The target was a bacterial protein of the protein tyrosine phosphatase family: MHANTLKTVWGYFKSKLNLPKKSQSLSDIYNYLPITDTLATSGQPTAEQFALIKQAGYQVVINLAPSQANNAIANEDAVVAKMGLDYIHIPVDFKNPTQEDFNTFATNMQQLSNRKIWIHCAANMRVSAFIYKYRHDVLGEDETKPSKDLHKIWQPYGVWKDFLSPTGWNKE

The starting design was a 63-residue minibinder: MSLVEQARLLPLSARAFVAILETLVRRGDDEGTFDLANIAKRKGIMRNRRFRRIWEDYKREHE

A model of the two together, with the target as the first chain:
């Protein structure tokens, strides 16, 4: 092995040492699901991951998780505001999603229709259901794409199945 | 780290998944229970008969 080969090996190690730690992407955010170029959904981001959301050009964060959710972060409103993101908190009780919850959500979505929006909860179950209902009931989309996106996250059961009725989510 | 986060992030056994499932159901933690079931499906834990039976009973109660 000649001196040029050793330089190449050293150059490889030097480049690896100078590389930043492998950066996260939006797809590393729990249960990330992009819907359109201006709308993405997920479970709970970490505090650090909100920086990725800002860097990707998002402007507004909507959180549907109650503050007591399993993976909620402390003072999320302050964390998000420090990143320069607008923050809307619409806590939805997982045991009892209501039409009033949906009306509040839909009103905000319509008011923000020209903004790039990130919507999250604990695991994307609330959000994927709310987004299905918004796309179908408010935007008038055919159910095929909204249904496919919802089922990438979960198959709604119980009160969530009722909340989405009469959409026929593979009724058992 | 919550029980559901442990199930998501750590290589837990099927026996551990059953114990977590029983705990979440006993606590009435519906969101945690549904989230755990999705994690279990992705990790192949749903093949465990005891896990599946407890989960199927829980689903029936929420129909």
């Amino acid at each position: 092995m000649h001196a040029n080969t050793l330089k190449t090996v050293w150059g490889y190690f030097k480049s690896k040492l100078n590389l930043p730690k492998k950066s996260q992407s939006l797809s590393d955010i729990y249960n990330y699901l992009p819907i359109t170029d201006t709308l993405a959904t997920s479970g709970q981001p970490t505090a650090e991951q909100f920086a990725l959301i800002k860097q990707a050009g998002y402007q507004v964060v909507i959180n549907l998780a109650p503050s007591q959710a399993n993976n909620a972060i402390a003072n999320e409103d302050a964390v998000v505001a420090k990143m320069g993101l607008d923050y809307i908190h619409i806590p939805v009780d997982f045991k009892n999603p209501t039409q009033e919850d949906f009306n509040t959500f839909a009103t905000n979505m319509q008011q923000l229709s020209n903004r790039k929006i990130w919507i999250h909860c604990a695991a994307n179950m609330r959000v994927s259901a709310f987004i299905y209902k918004y796309r179908h009931d408010v935007l008038g989309e055919d159910e095929t794409k909204p249904s496919k996106d919802l089922h990438k996250i979960w198959q709604p059961y119980g009160v969530w199945k009722d909340f989405l009725s009469p959409t026929g989510w593979n009724k058992e | 780290m919550s029980l559901v986060e442990q199930a998501r992030l750590l290589p837990l056994s099927a026996r551990a998944f059953v114990a977590i499932l029983e705990t979440l159901v006993r606590r009435g933690d519906d969101e945690g229970t549904f989230d755990l079931a999705n994690i279990a499906k992705r990790k192949g834990i749903m093949r465990n008969r005891r896990f599946r039976r407890i989960w199927e009973d829980y689903k029936r109660e929420h129909e």

The site was built largely from target loops, bearing Y30, N31, F94, K95, A123, W154 and Y157, with M125, R126 and I153 supplied by helices. It thus mixed aromatic and aliphatic surfaces with positive charges. The binder faced it mainly through helix 3, flanked by helices 1 and 4. Every structure and outcome here came from computational models, and none was tested by experiment.

## Mutant 1: E31A and K59E

Binder E31 lay against target F94 and formed a salt bridge with R126, while binder K59 rested on target Y157. Mutating both made the design far inferior to the start by the score. The model could not place the mutant reliably. Losing the salt bridge was a plausible cause, but the charge reversal at 59 could also have contributed.

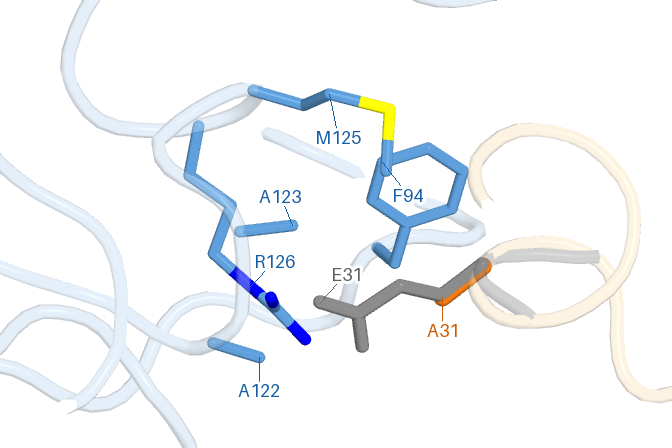
E31A overlaid on the earlier pose, with the old side chain gray, the new one orange, and target residues including F94 and R126 blue. Only one of the repeated predictions is pictured each time, with dashes for its possible hydrogen bonds; the description keeps to bonds found in a majority of the models.

## Mutant 2: D29E and D30A

Binder D29, in a loop, grazed target N70, and binder D30, in helix 3, leaned on target F94 and K95. Predicted affinity decreased sharply, and no dependable binding mode emerged. Removing an acid beside a target lysine may have hurt, though the mutations were not separated.

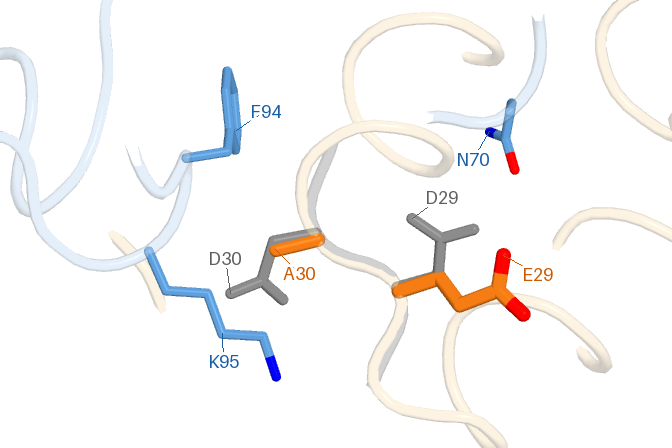
D29E and D30A overlaid on the earlier pose, near target N70, F94 and K95.

## Mutant 3: E31L and E63Y

Leucine replaced binder E31, the partner of target F94 and R126, and tyrosine replaced the binder's terminal E63, which had no stable contact. By the score, this mutant was far inferior. Its placement was uncertain, and suspicion fell more naturally on the lost charge at 31 than on the free terminus.

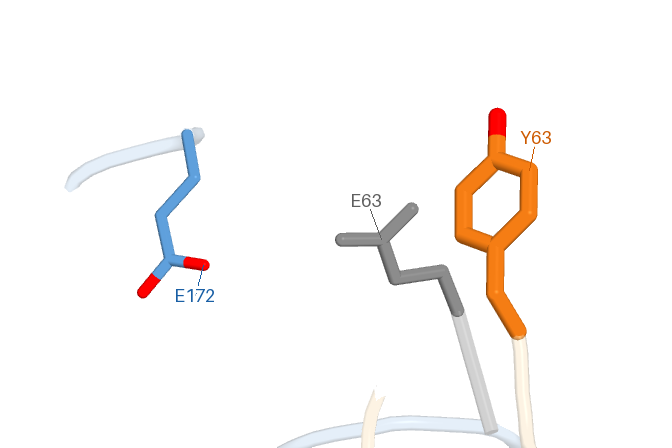
E63Y overlaid on the earlier pose, with target E172.

## Mutant 4: R8N

Binder R8, in helix 1, lay against target Y30. Shortening it to asparagine caused a large decrease in predicted affinity and left no trustworthy pose. Arginine can lay its long chain and flat, charged tip across an aromatic ring, which asparagine probably could not reach.

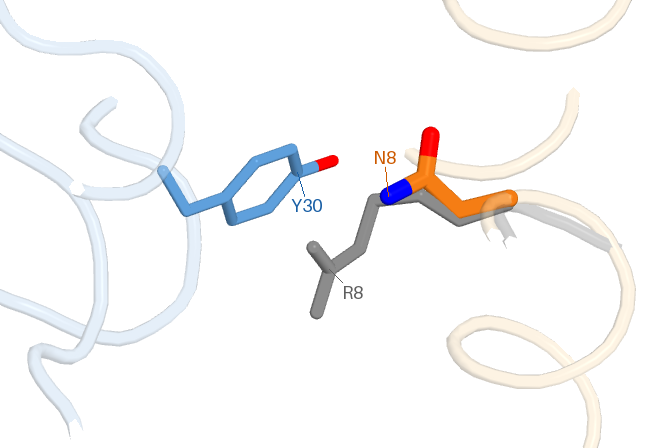
R8N overlaid on the earlier pose, beside target Y30.

## Mutant 5: E31P and I39M

Both mutations fell in binder helix 3, where E31 met target F94 and R126 and I39 brushed target Y30. The pair proved far inferior by the score, and the model settled on no convincing complex. Proline removed the acid and may have distorted the helix; the methionine's share was unknown.

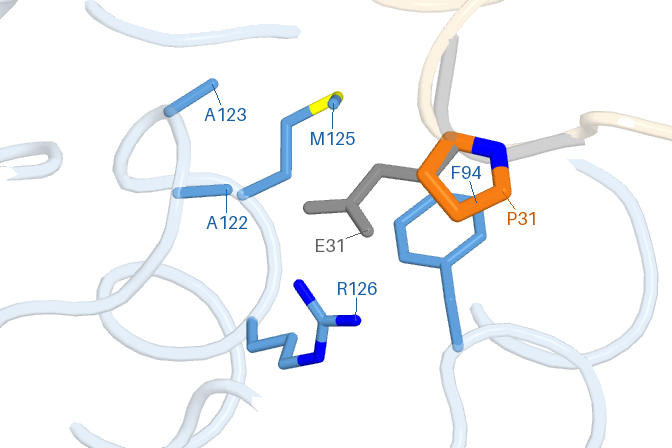
E31P overlaid on the earlier pose, with target F94, M125 and R126.

## Mutant 6: R42N

Binder R42, further along helix 3, made only glancing contact with target Y30 and N31. With asparagine there, predicted affinity decreased. N42 had no lasting partner, although binder D35 gained packing against target Y30. Length or positive charge seemed useful at 42, and the starting design remained the current lead.

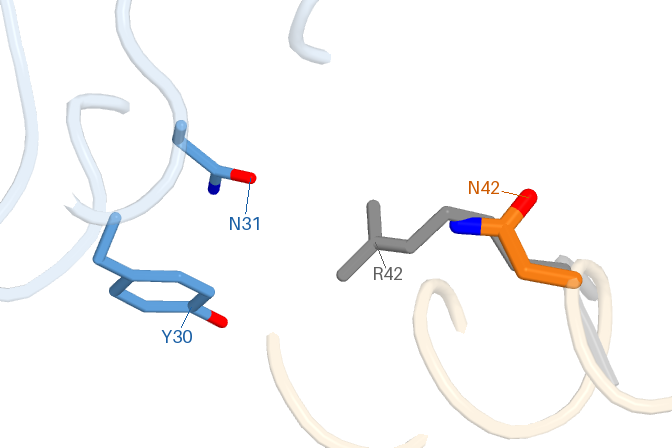
R42N beside target Y30 and N31.

## Mutant 7: D35E

Binder D35 hydrogen-bonded to target Y30 and sat against A123 and M125. The glutamate mutant was superior by the score and became the current lead. E35 kept the hydrogen bond and the A123 contact, left M125, and added packing against Y30. The binder also repositioned, bringing its L10 against target F13. The extra methylene may have let the acid both bond to the tyrosine and lie along it.

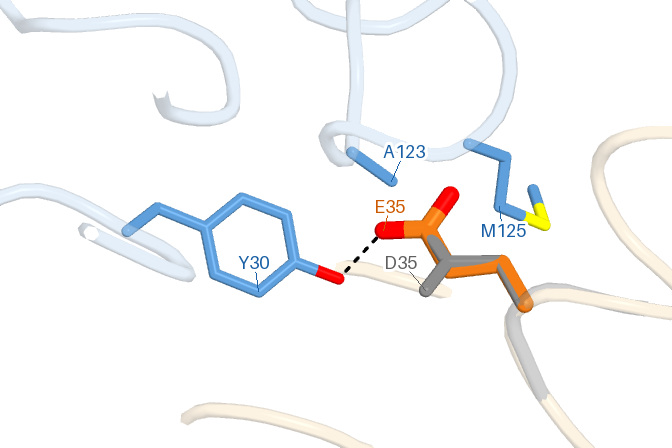
D35E with target Y30, A123 and M125, the old binder overlaid on the new pose.

## Mutant 8: F34A and R42K

Binder F34 nestled among target F94, M125, W154 and Y157, while binder R42 skimmed target Y30 and N31. Predicted affinity increased, and this mutant, still carrying E35, became the current lead.

A34 retained its neighbors except W154, and K42 hydrogen-bonded to target N31. Binder W55 and Y58 came against target Y157, while binder L10 left target F13. Removing the bulky ring perhaps let helix 4 settle against the target, but neither mutation could be credited alone.

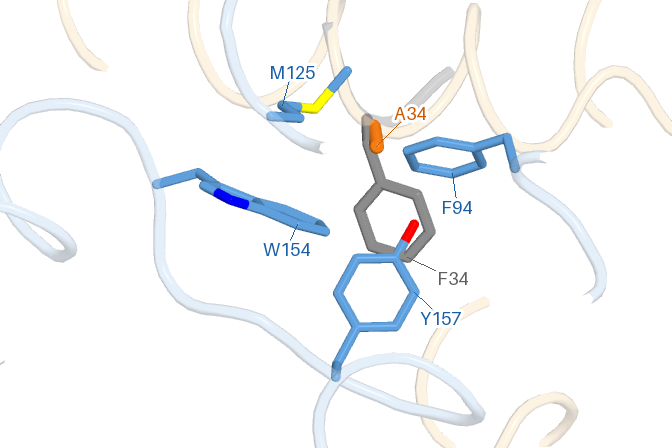
F34A among target F94, M125, W154 and Y157.

## Mutant 9: E35L and K59L

Leucines replaced binder E35, which bonded to target Y30 and touched A123, and binder K59, which rested on target Y157. The score rated this mutant far inferior to the current lead.

L35 touched target A123 and M125 but lost Y30, and L59 stayed on Y157. New hydrogen bonds, from binder N38 to the target I153 backbone and from binder Y58 to target Y157, did not compensate. Leucine's inability to hydrogen-bond to Y30 was a likely factor, though not an isolated one.

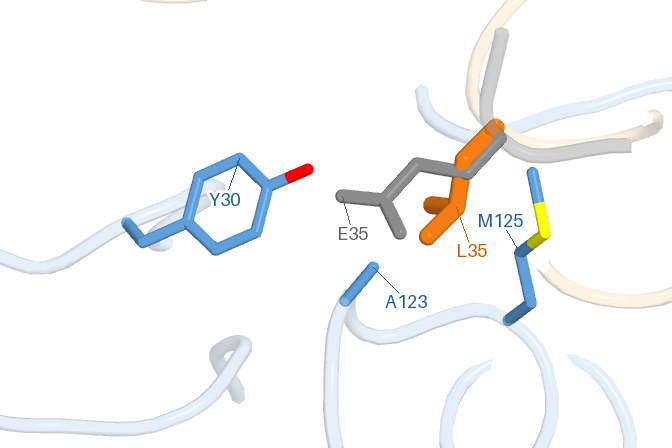
E35L with target Y30, A123 and M125.

## Mutant 10: D30L

In the current lead, binder D30 touched target F94 and K95 and formed a salt bridge with that lysine. Leucine decreased predicted affinity. It kept both neighbors and reached target Y157, but gave up the bridge, suggesting that charge pairing was worth more here than added hydrophobic contact.

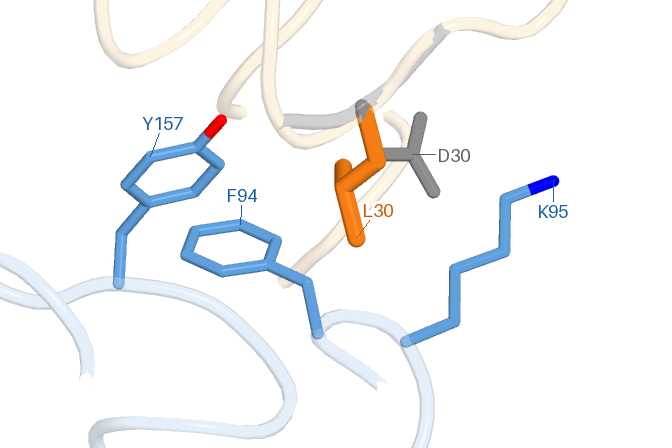
D30L with target F94, K95 and Y157, the old binder overlaid on the new pose.

## Mutant 11: T33V

Binder T33, in helix 3, had no persistent contact with the target. Valine left predicted affinity essentially unchanged, and the current lead stood. The similarly sized side chain just grazed target Y157, apparently too lightly to matter.

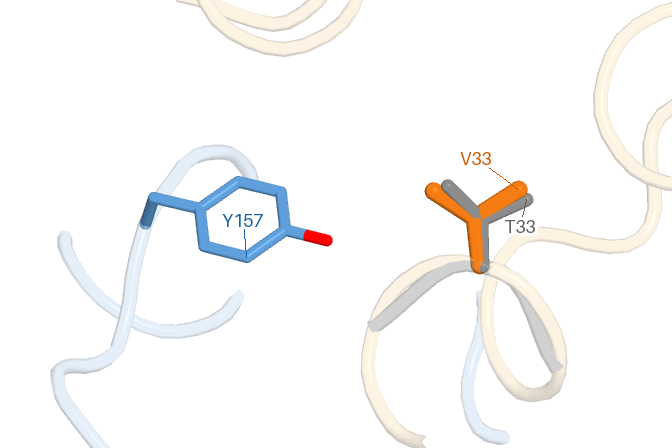
T33V near target Y157.

## Mutant 12: E35Y and Y58F

Binder E35 engaged target Y30 and A123, and binder Y58, in helix 4, lay against target Y157. Together, the mutations gave a design far inferior by the score. No reliable pose was found. A rigid ring at 35 may have crowded the space beside Y30, although the hydroxyl at 58 was removed at the same time.

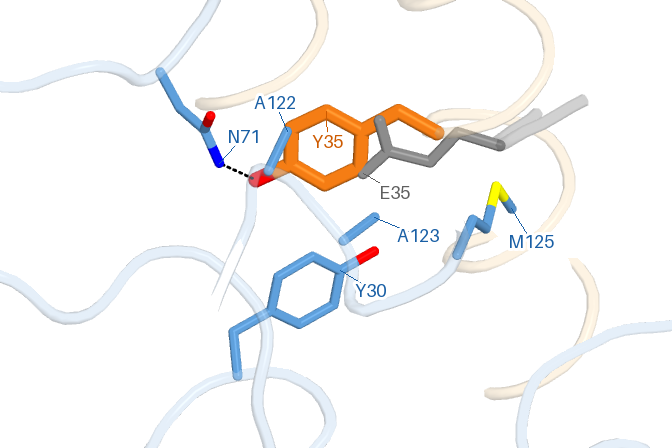
E35Y with target Y30, N71, A123 and M125.

## Mutant 13: E35D and N38F

Binder E35, the partner of target Y30 and A123, reverted to aspartate, and phenylalanine replaced binder N38, which lightly touched target M125, I153 and W154. Predicted affinity decreased steeply.

D35 preserved the glutamate's contacts and F38 met target I153, but binder K42 lost its hydrogen bond to target N31. The shorter acid or the new bulk could have displaced helix 3 slightly; the contacts alone did not explain so large a drop.

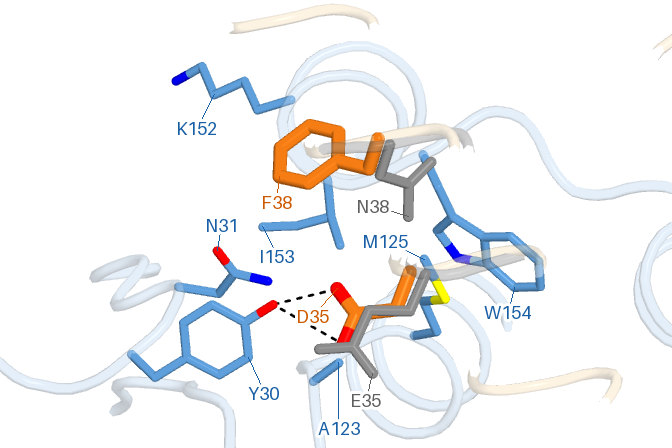
E35D and N38F with target Y30, N31, A123, M125, I153 and W154.

## Mutant 14: E31L

This time binder E31, lying against target F94 and paired with R126, was mutated alone. The mutant was far inferior by the score and could not be docked with confidence. Leucine could offer F94 a hydrophobic surface but offered R126 no countercharge. The salt bridge therefore looked central, consistent with every earlier replacement at 31.

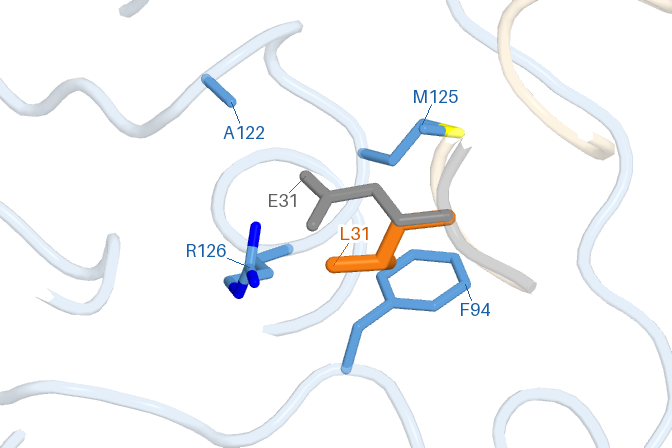
E31L overlaid on the earlier pose, with target F94, M125 and R126.

## Mutant 15: Y58W

Binder Y58 rested against target Y157. Enlarging it to tryptophan decreased predicted affinity. W58 touched the same tyrosine and gained no other partner, so the contacts gave no clear explanation; the larger ring may have fitted awkwardly.

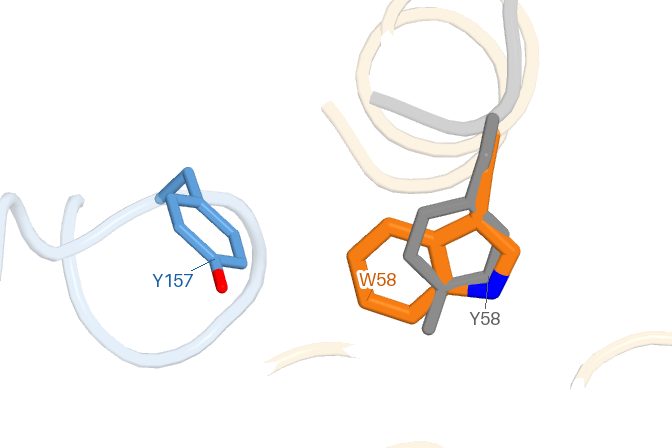
Y58W beside target Y157.

## Mutant 16: Y58A

The same binder tyrosine, against target Y157, was next trimmed to alanine. The mutant was about level with the current lead by the score and was not carried forward. A58 no longer held a contact, suggesting that the ring was dispensable, perhaps because binder W55 and K59 also covered Y157.

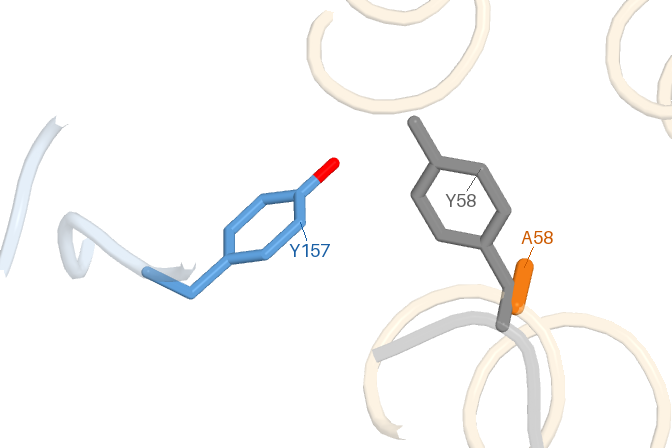
Y58A beside target Y157.

## Mutant 17: A34F and E35D

Binder A34 touched target F94, M125 and Y157, and binder E35 engaged target Y30 and A123. Reverting both left R42K as the only difference from the start. Predicted affinity decreased greatly relative to the current lead.

F34 regained target W154, and binder H62 recovered a backbone hydrogen bond with target G158. However, binder W55 and Y58 left target Y157, and D35 bonded to target Y30 without packing against it. This supported the idea that a ring at 34 altered how helix 4 sat, and indicated that K42 alone could not sustain the gains.

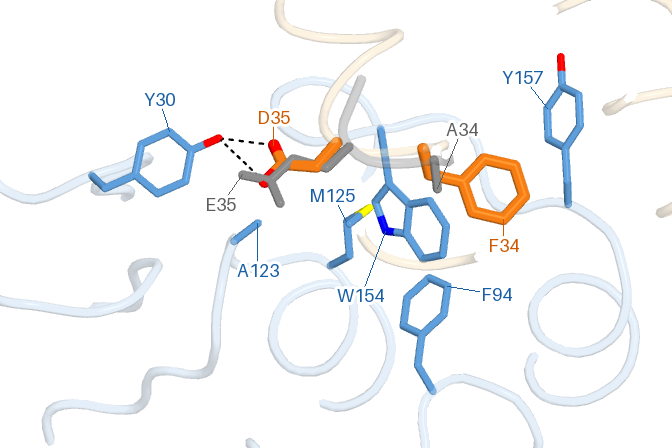
A34F and E35D with target Y30, F94, A123, M125, W154 and Y157.

## Mutant 18: R8V and K42L

Binder R8 lay on target Y30, and binder K42 hydrogen-bonded to target N31. With both made hydrophobic, the design was far inferior by the score.

The binder moved toward the target's N-terminal segment: its V8 met target Y12, L42 met T5, E5 met K16, and L9 met F13. Binder E35 lost its packing against target Y30 and A123. The long, basic side chains had probably helped hold the binder at the Y30 loop.

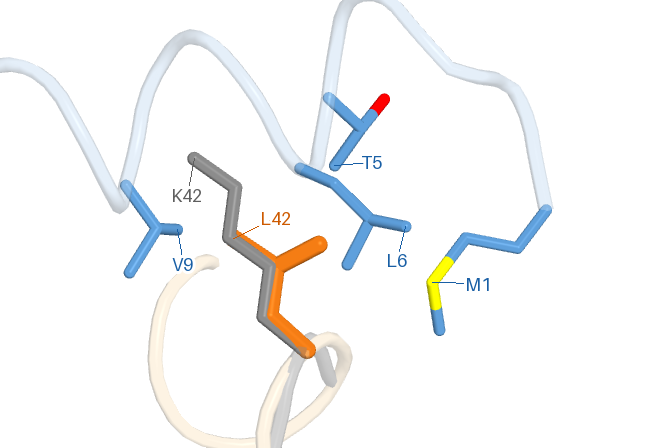
K42L with target M1, T5, L6 and V9, the old binder overlaid on the new pose.

## The final design

The best design overall was mutant 8, carrying F34A, D35E and R42K: MSLVEQARLLPLSARAFVAILETLVRRGDDEGTAELANIAKKKGIMRNRRFRRIWEDYKREHE

It was far superior to the start by the score, and its interface was modelled with confidence.

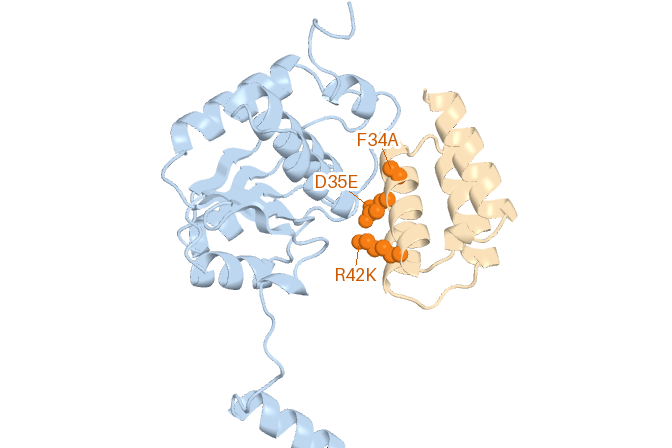
The final complex, with the target pale blue, the binder pale orange, and side chains that differ from the start as orange spheres.

The predictions favored acids on binder helix 3, each matched to a target partner: E31 to R126 above all, D30 to K95, and E35 to Y30, where glutamate was preferred to aspartate. Around target Y30 and N31, they favored long, basic side chains, with arginine at binder position 8 and lysine at 42. They also favored a small alanine at binder 34, tested together with K42, facing target F94, M125 and Y157. Binder W55, Y58 and K59 covered target Y157, although the ring at 58 appeared optional.

The predictions argued against trading the acids for hydrophobic residues, shortening binder 8 or 42 to asparagine, or enlarging 58 to tryptophan. Aromatic rings at binder 34, 35 and 38 also looked unfavorable, though each was introduced only alongside another mutation.